A minibinder against a Flavobacteriales peptidyl-prolyl cis-trans isomerase

The starting design was a helical minibinder of 71 residues that lay against its target, a Flavobacteriales peptidyl-prolyl cis-trans isomerase, through two helices and the loop joining them.

Target sequence: MKQITLTLFTLITLSACTSSKTVFHKKWTTKQAPENFVARFETTKGNIDIEVERKLSPKAVDRFYQLVKYNFFEDGTFYRVVPNFVAQFGNTDTIVSNQWKKFIVEDEPVIAGNSKGALSFARAGKNSRDLDLFINLKDNHRLDTINSNDVVGFPSFGKVVNGMNVVESLYDGYAGQTMEDEEIFNSTKLMRERYPKLDRILNAKIIKLKKKNK

Starting design: MAEELRELIRIAEEILREAENGDFDDIYSRRSDRLFRLISRLGFSPLGGFKDDVRALAKIARRRLEREERR

Here is the predicted structure of the unmutated complex.
Amino acid sequence: MKQITLTLFTLITLSACTSSKTVFHKKWTTKQAPENFVARFETTKGNIDIEVERKLSPKAVDRFYQLVKYNFFEDGTFYRVVPNFVAQFGNTDTIVSNQWKKFIVEDEPVIAGNSKGALSFARAGKNSRDLDLFINLKDNHRLDTINSNDVVGFPSFGKVVNGMNVVESLYDGYAGQTMEDEEIFNSTKLMRERYPKLDRILNAKIIKLKKKNK
Amino acid sequence: MAEELRELIRIAEEILREAENGDFDDIYSRRSDRLFRLISRLGFSPLGGFKDDVRALAKIARRRLEREERR
């Protein structure tokens, strides 16, 4: 009679150790976003609400929706906040990021410009948008037409509708110096240790779903 | 490896130097293809096309070159 109780207790404790951050399903990368939605980023400085329109960059918006819906931004970082330019963010955990990096986002034209509060994916060359995004801290319309690596512009697809004061309060004292440190992009622990003032994303979630009107 | 690092550093620093008296976006767009081929071959992270990305790249590449030349 005594052995059964111990076995049951051990089984329950093992189930509680599963982390949602290690779960990834390839089918997530095919989910289509609603035509319009609002994403809430809960940060160490407060909430930021971003309204997103799929028609502005359908492929980027589908990926952004998937990243929000499937908790990519949880424990993420605003790792590059450059005064009077952009606040750049993503999740640098290599277990999380390496799963998503396999699924590229094809280039799309700029339809909406990089005005203050607009959200865009960062990129390098052709078809290189993946997991890093920025919010414009001012009007940066040169980013709409810049030709870098044979790709024109950075398509914006969302805009801060609440909490622009929160974005403006993000710690910017390291500016672009964080980009000089390769090791922090392979270890969130090192990022926290070396750059302890960087603001974090506690959670991101969809708070409004807007369907296409009839 | 060291030779390619020196070339990458030279290109990045030329971009930054020319940008002191010119339009960074125009200068970068003309030179980015060669820079990206070296980035890919040497295993650096892709650039986002911002001036401070080019500056960071040059600093990282110099640290790698110094390590290789100490051997």
């Amino acid at each position: 009679m005594k052995q059964i109780t111990l076995t049951l207790f051990t089984l329950i404790t093992l189930s509680a150790c599963t982390s949602s951050k290690t779960v990834f399903h390839k089918k997530w990368t095919t989910k289509q976003a609603p035509e319009n939605f609002v994403a809430r980023f809960e940060t160490t400085k407060g909430n930021i609400d971003i309204e997103v329109e799929r028609k502005l960059s359908p492929k980027a918006v589908d990926r952004f929706y998937q990243l929000v819906k499937y908790n990519f931004f949880e424990d993420g970082t605003f790792y590059r906040v450059v005064p009077n330019f952009v606040a750049q963010f993503g999740n640098t955990d290599t277990i999380v990021s390496n799963q998503w990096k396999k699924f590229i986002v094809e280039d799309e034209p700029v339809i909406a410009g990089n005005s203050k509060g607009a959200l865009s994916f960062a990129r390098a060359g052709k078809n290189s948008r993946d997991l890093d995004l920025f919010i414009n801290l001012k009007d940066n319309h040169r980013l709409d037409t810049i030709n870098s690596n044979d790709v024109v512009g950075f398509p914006s697809f969302g805009k801060v509708v609440n909490g622009m004061n929160v974005v403006e309060s993000l710690y910017d004292g390291y500016a672009g110096q964080t980009m000089e440190d390769e090791e922090i992009f392979n270890s969130t622990k090192l990022m926290r240790e070396r750059y302890p003032k960087l603001d974090r994303i506690l959670n991101a979630k969809i708070i409004k779903l807007k369907k296409k009107n009839k | 490896m060291a030779e390619e690092l020196r070339e990458l550093i030279r290109i990045a620093e030329e971009i930054l130097r020319e940008a002191e008296n010119g339009d960074f976006d125009d200068i970068y767009s003309r030179r980015s293809d060669r820079l990206f081929r070296l980035i890919s071959r040497l295993g650096f992270s892709p650039l986002g096309g911002f001036k401070d990305d080019v500056r960071a790249l040059a600093k990282i590449a110099r640290r790698r070159l110094e390590r290789e030349e100490r051997r």

Below, residues numbered up to 71 belong to the binder and higher numbers to the target. On helix 2, D25 formed a salt bridge with R142, S32 hydrogen-bonded to N149, and F36 rested on A124 and N149. In the loop, F50 lay against R80, F85 and F154. Helix 3 paired D52 and D53 with R80, K59 with E180, and R64 with E182.

All structures, and all verdicts on whether binding rose, fell or held, came from computation rather than experiment. Each trial was compared with the baseline, the best design up to that point.

In trial 1, F50->E + A56->Y was predicted to bind more weakly, and the variant could not be placed reliably on the target. Glutamate put a charge where a ring had met F85 and F154, while tyrosine added bulk beside M179 and E180. Either swap could have been responsible.

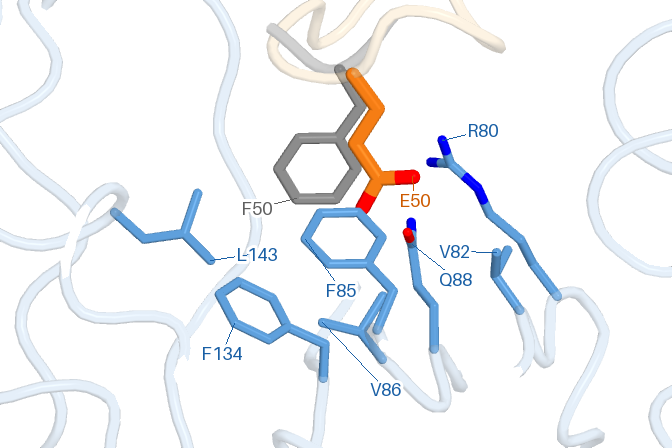
F50->E laid onto the baseline pose near R80, F85 and F134, with the old side chain gray, the new one orange and target residues blue. Dashes in these pictures mark polar contacts in a single prediction; the text counts only contacts that most of the models share.

Trial 2, G48->V, left predicted binding about the same. The loop glycine had only grazed R123, A124 and F154, whereas valine packed against F134 and F154. This added nonpolar contact was not enough to displace the baseline.

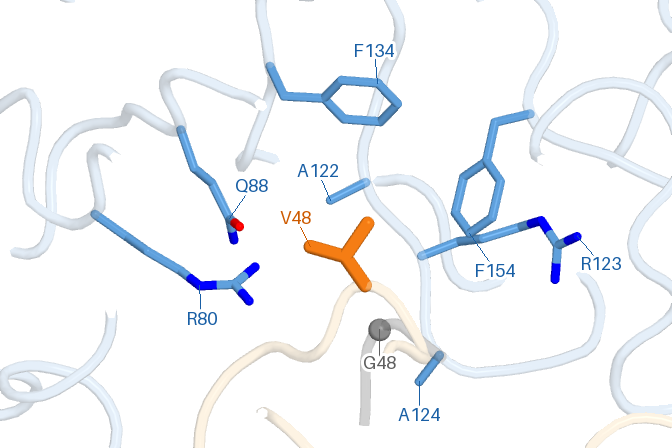
G48->V among the target's R123, A124, F134 and F154.

S45->K, in trial 3, came out level in the prediction. The loop serine had no lasting partner, and lysine reached D132 for a salt bridge and leaned on F185. F36 lost contact with N149, however, which may have offset the gain.

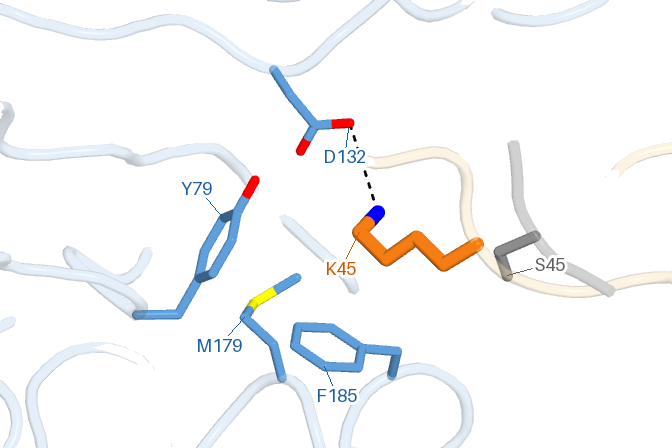
S45->K with the target's Y79, D132 and F185.

Trial 4 combined L47->I + F50->Y + K59->E and came out behind in the prediction, with no dependable pose. L47 had only brushed R123 and A124, and F50 gained a hydroxyl in largely aromatic surroundings. The swap at 59 turned a salt bridge with E180 into a likely repulsion, although its share of the loss was not isolated.

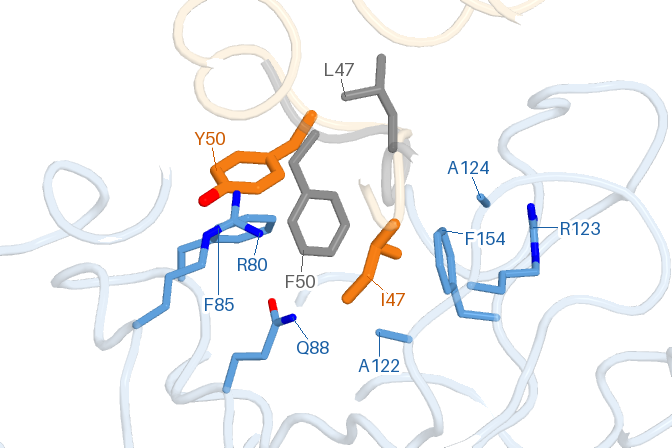
F50->Y + L47->I laid onto the baseline pose near R80, F85, R123 and F154.

With D53->A, trial 5 was expected to be a weaker binder, and its placement was again uncertain. Alanine could not replace the salt bridge from helix 3 to R80, which suggested that the starting pose relied on that pairing.

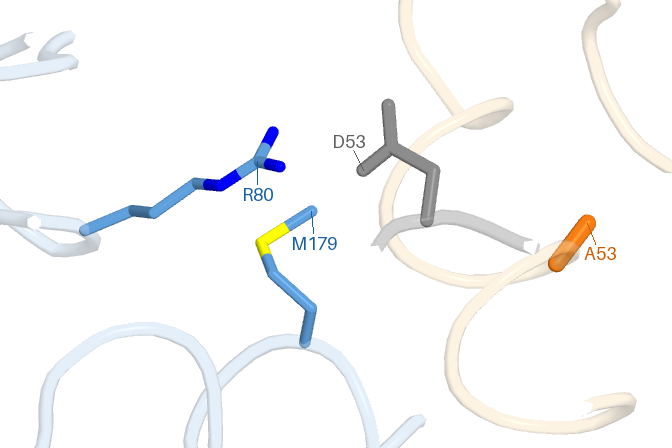
D53->A laid onto the baseline pose near the target's R80 and M179.

F36->L made no appreciable difference to predicted binding in trial 6. The ring on helix 2 had covered A124 and N149, while leucine just reached N149. That packing apparently contributed little at this stage.

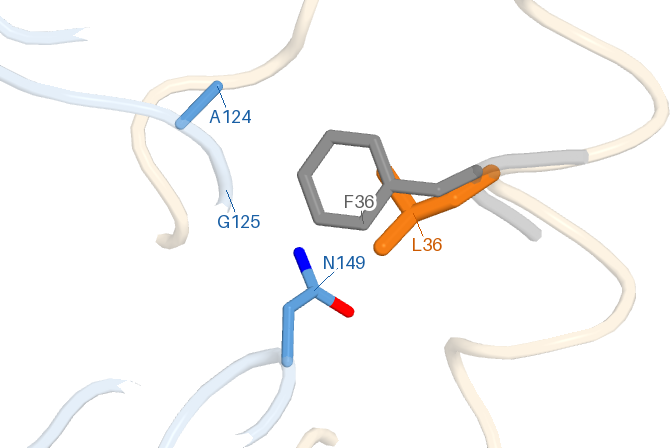
F36->L beside the target's A124, G125 and N149.

In trial 7, G49->P was predicted to bind more tightly and became the baseline. Glycine had scarcely met R123, but proline packed against I146 and F154, and the neighboring F50 gained contact with L143. Proline probably helped by covering a nonpolar patch, and perhaps also by stiffening the loop.

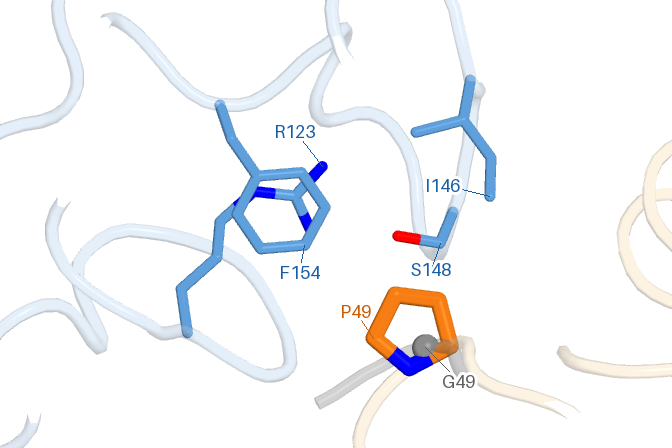
G49->P with the target's R123, I146 and F154.

L57->W came out behind in the prediction for trial 8. Neither side chain at this helix 3 position held contact with the target, yet F50 lost its packing on F154. The bulky indole may have disturbed the binder's own packing and so moved the loop.

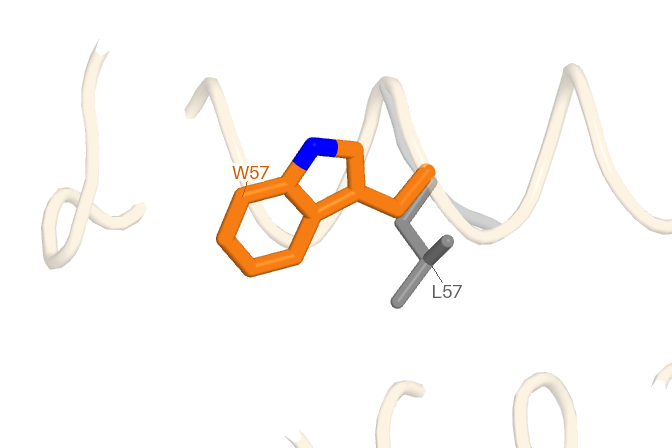
L57->W, with no target residue near enough to be drawn.

Trial 9, I60->V, was predicted to bind more weakly. Both side chains lay on E180 and E182 from helix 3, so the contacts gave no clear explanation. Valine, one carbon smaller and less suited to helices, may have fitted less well.

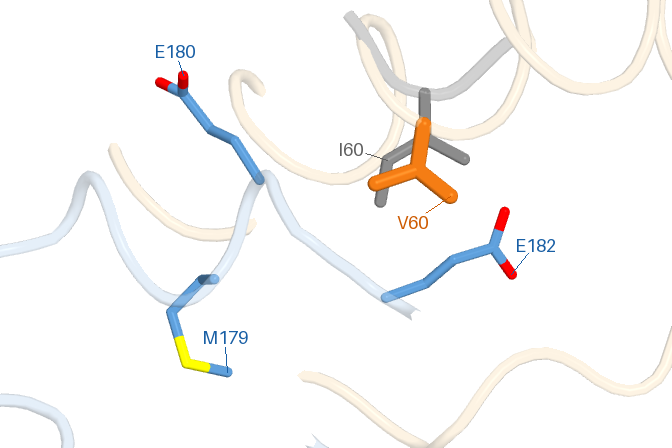
I60->V beside the target's M179, E180 and E182.

In trial 10, S45->K + L47->T + G48->V was expected to be a much stronger binder and became the baseline. The pose shifted, and three loop positions that had made little contact became engaged. K45 paired with D132 and lay along Y79 and F185. T47 hydrogen-bonded to R80 and formed a backbone-to-backbone bond with R123. V48 settled among F85, A122, F134 and L143, its backbone bonding to R80. Helix 2 gained contacts with I146 and N147, while F50 left L143 and F154 and D53 lost its salt bridge.

The lysine and valine had each been neutral alone, before P49 was present. Their value may therefore have depended on the surrounding loop, and no single swap could be credited.

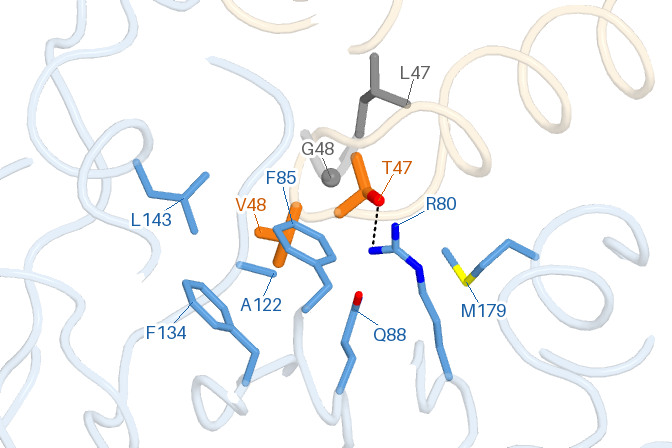
G48->V + L47->T near R80, F85, F134 and L143, with the old binder laid onto the new pose.

S29->N came out ahead in the prediction for trial 11 and was carried forward. Serine on helix 2 had no regular partner, and asparagine merely skimmed I146, while S32 lost packing on I146 and D33 on N149. These contacts did not explain the improvement.

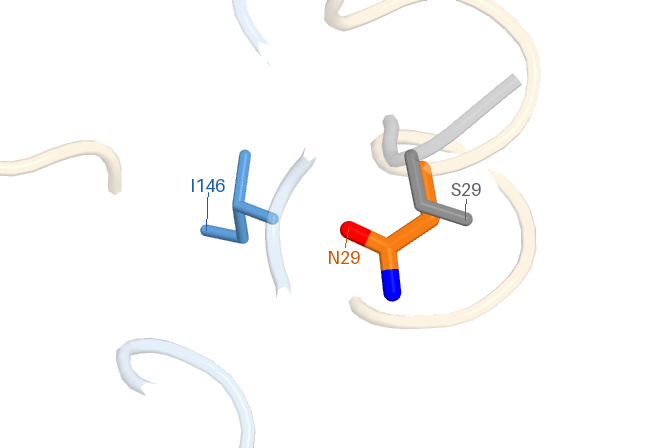
S29->N next to the target's I146.

With V48->W, trial 12 was predicted to bind far more weakly. Tryptophan kept contact with F85, A122 and F134, reached F154 and hydrogen-bonded to Q88. But the backbone bond from position 48 to R80 disappeared, as did the bonds from T47 to R80 and R123. The pocket seemed to admit the large ring only by displacing the loop.

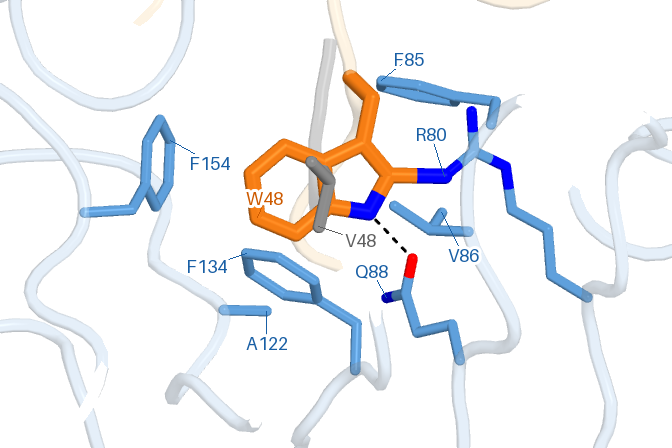
V48->W among the target's R80, F85, Q88, F134 and F154.

Trial 13, P46->Y + R64->E, fell far behind in the prediction. The loop proline had rested on A122 and R123, whereas tyrosine lay against M179. On helix 3, glutamate gave up the salt bridge with E182. Packing by R37, I39 and K45 was also lost, and either swap could have driven the decline.

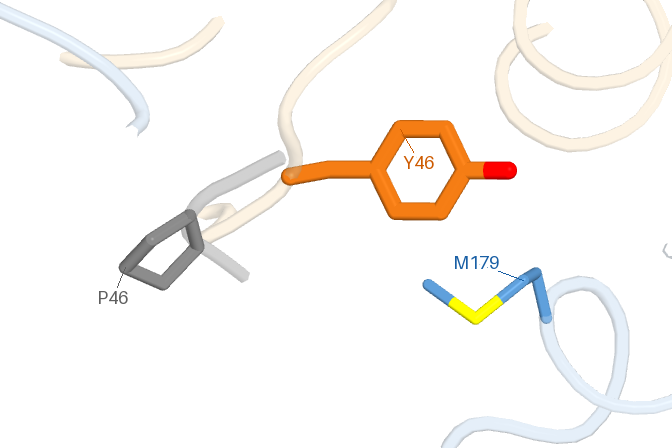
P46->Y near the target's M179, with the old binder laid onto the new pose.

In trial 14, S40->Q + F50->A was expected to be a stronger binder and became the baseline. Serine on helix 2 had hardly reached G125 and N149. The longer glutamine lay along A124, G125 and K126, hydrogen-bonding to N149 and to the backbones of A124 and K126. Alanine at 50 gave up V82 but kept F85, and T47 lost its bond to R80. The new polar contacts were a plausible source of the gain, though the swaps were not tested separately. The ring at 50 was evidently dispensable in this setting.

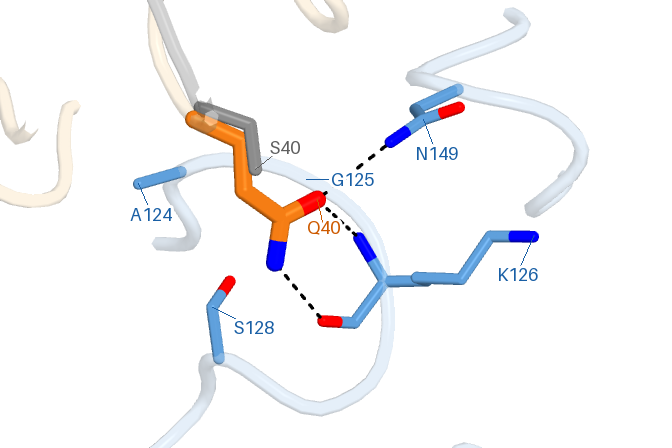
S40->Q with the target's A124, G125, K126 and N149.

R63->D left predicted binding essentially unchanged in trial 15, and the baseline stood. Arginine had bonded to the backbone of E180, whereas aspartate found no partner, and the salt bridge from K59 to E180 also lapsed. These helix 3 contacts appeared to matter little by then.

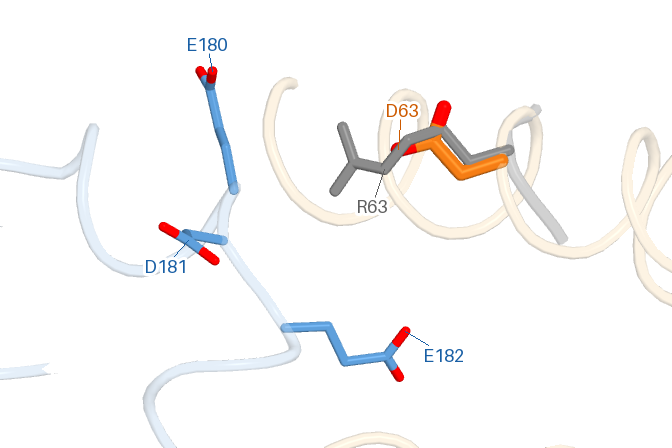
R63->D near the target's E180, D181 and E182.

Trial 16 joined D33->S + T47->I + I60->R and was predicted to bind much more weakly. Although close to the like-charged D150, D33 had bonded to the backbones of N147, N149 and D150, and serine kept only a bond to D150. Isoleucine preserved the backbone bond to R123, and arginine still lay on E180 and E182 while adding a bond to the M179 backbone. D53 regained R80, but Q40 lost its bond to N149 and P46 its bond to Q88. The thinner network along helix 2 was one possible cause.

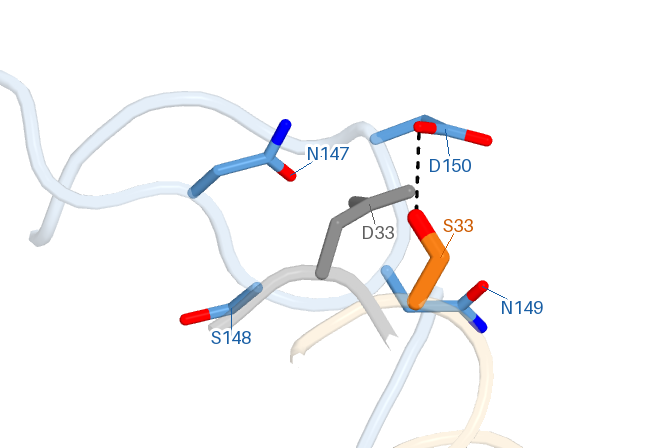
D33->S beside the target's N147, N149 and D150.

K45->R, in trial 17, was expected to bind about as well as the baseline and was not kept. Arginine retained D132 and F185 but left Y79 and approached the positive K101, while backbone bonds from Q40 and P46 were lost. Either long cation seemed able to serve here.

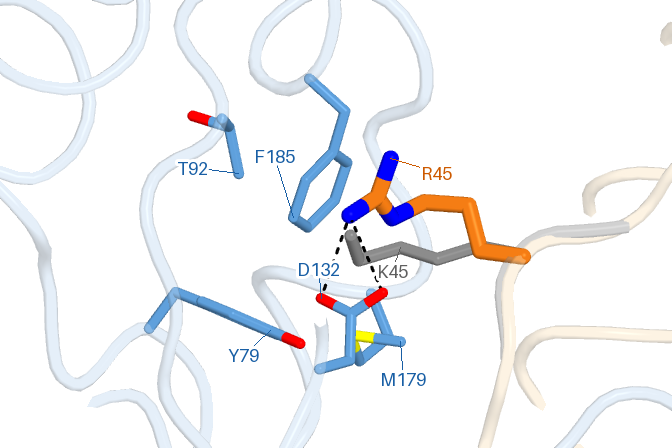
K45->R with the target's Y79, D132 and F185.

In trial 18, D25->W + P49->Y + R63->Y came out far behind in the prediction. Tryptophan packed on R142 and I146 but forfeited the salt bridge to R142. Tyrosine at 49 only grazed R123, abandoning the proline's packing on I146 and F154 and its backbone bond to R142. Tyrosine at 63 lost E180, and D33 came away from N147. The earlier trials made position 49 a likelier culprit than 63, but a cost at 25 remained possible.

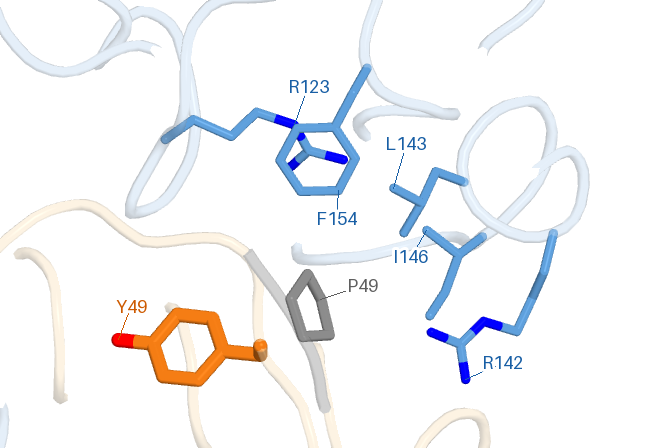
P49->Y near the target's R123, R142, I146 and F154.

The best design was that of trial 14, carrying S29->N + S40->Q + S45->K + L47->T + G48->V + G49->P + F50->A. It was predicted to bind far more tightly than the start, with a confidently modelled interface.

Final design: MAEELRELIRIAEEILREAENGDFDDIYNRRSDRLFRLIQRLGFKPTVPAKDDVRALAKIARRRLEREERR

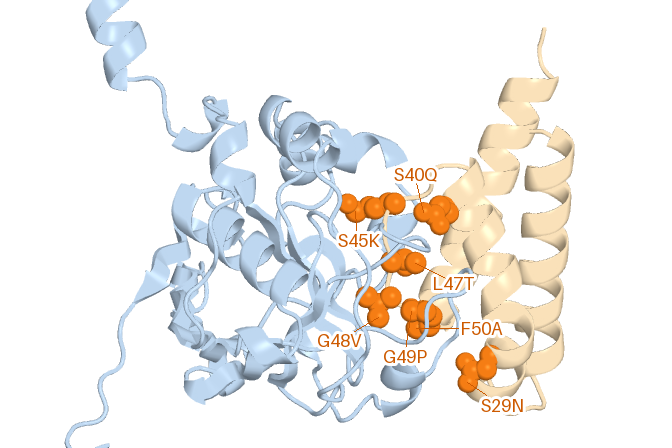
The final complex, with the target pale blue, the binder pale orange and the side chains changed from the start as orange spheres.

For this target, the predictions favored a closely fitted loop at positions 45 to 49. It placed a long cation at 45 against D132, a compact hydrophobe at 48 among F85, A122, F134 and L143, and proline at 49 against I146 and F154. P46 and T47 completed a run of backbone bonds to the target, and alanine sufficed at 50. On helix 2, the favored designs had polar residues, D33 and Q40, bonding to the target loops around N149 and A124, with asparagine at 29 for reasons that stayed unclear. They also kept D25 opposite R142, D52 opposite R80 and R64 opposite E182, although these pairs were not tested alone, and isoleucine was preferred to valine at 60.

The predictions argued against tryptophan at 48 or 57 and, less directly, against tyrosine at 46 or 49 and acidic residues at 59 or 64. Extra contacts were generally favored when the loop kept its backbone bonds to the target.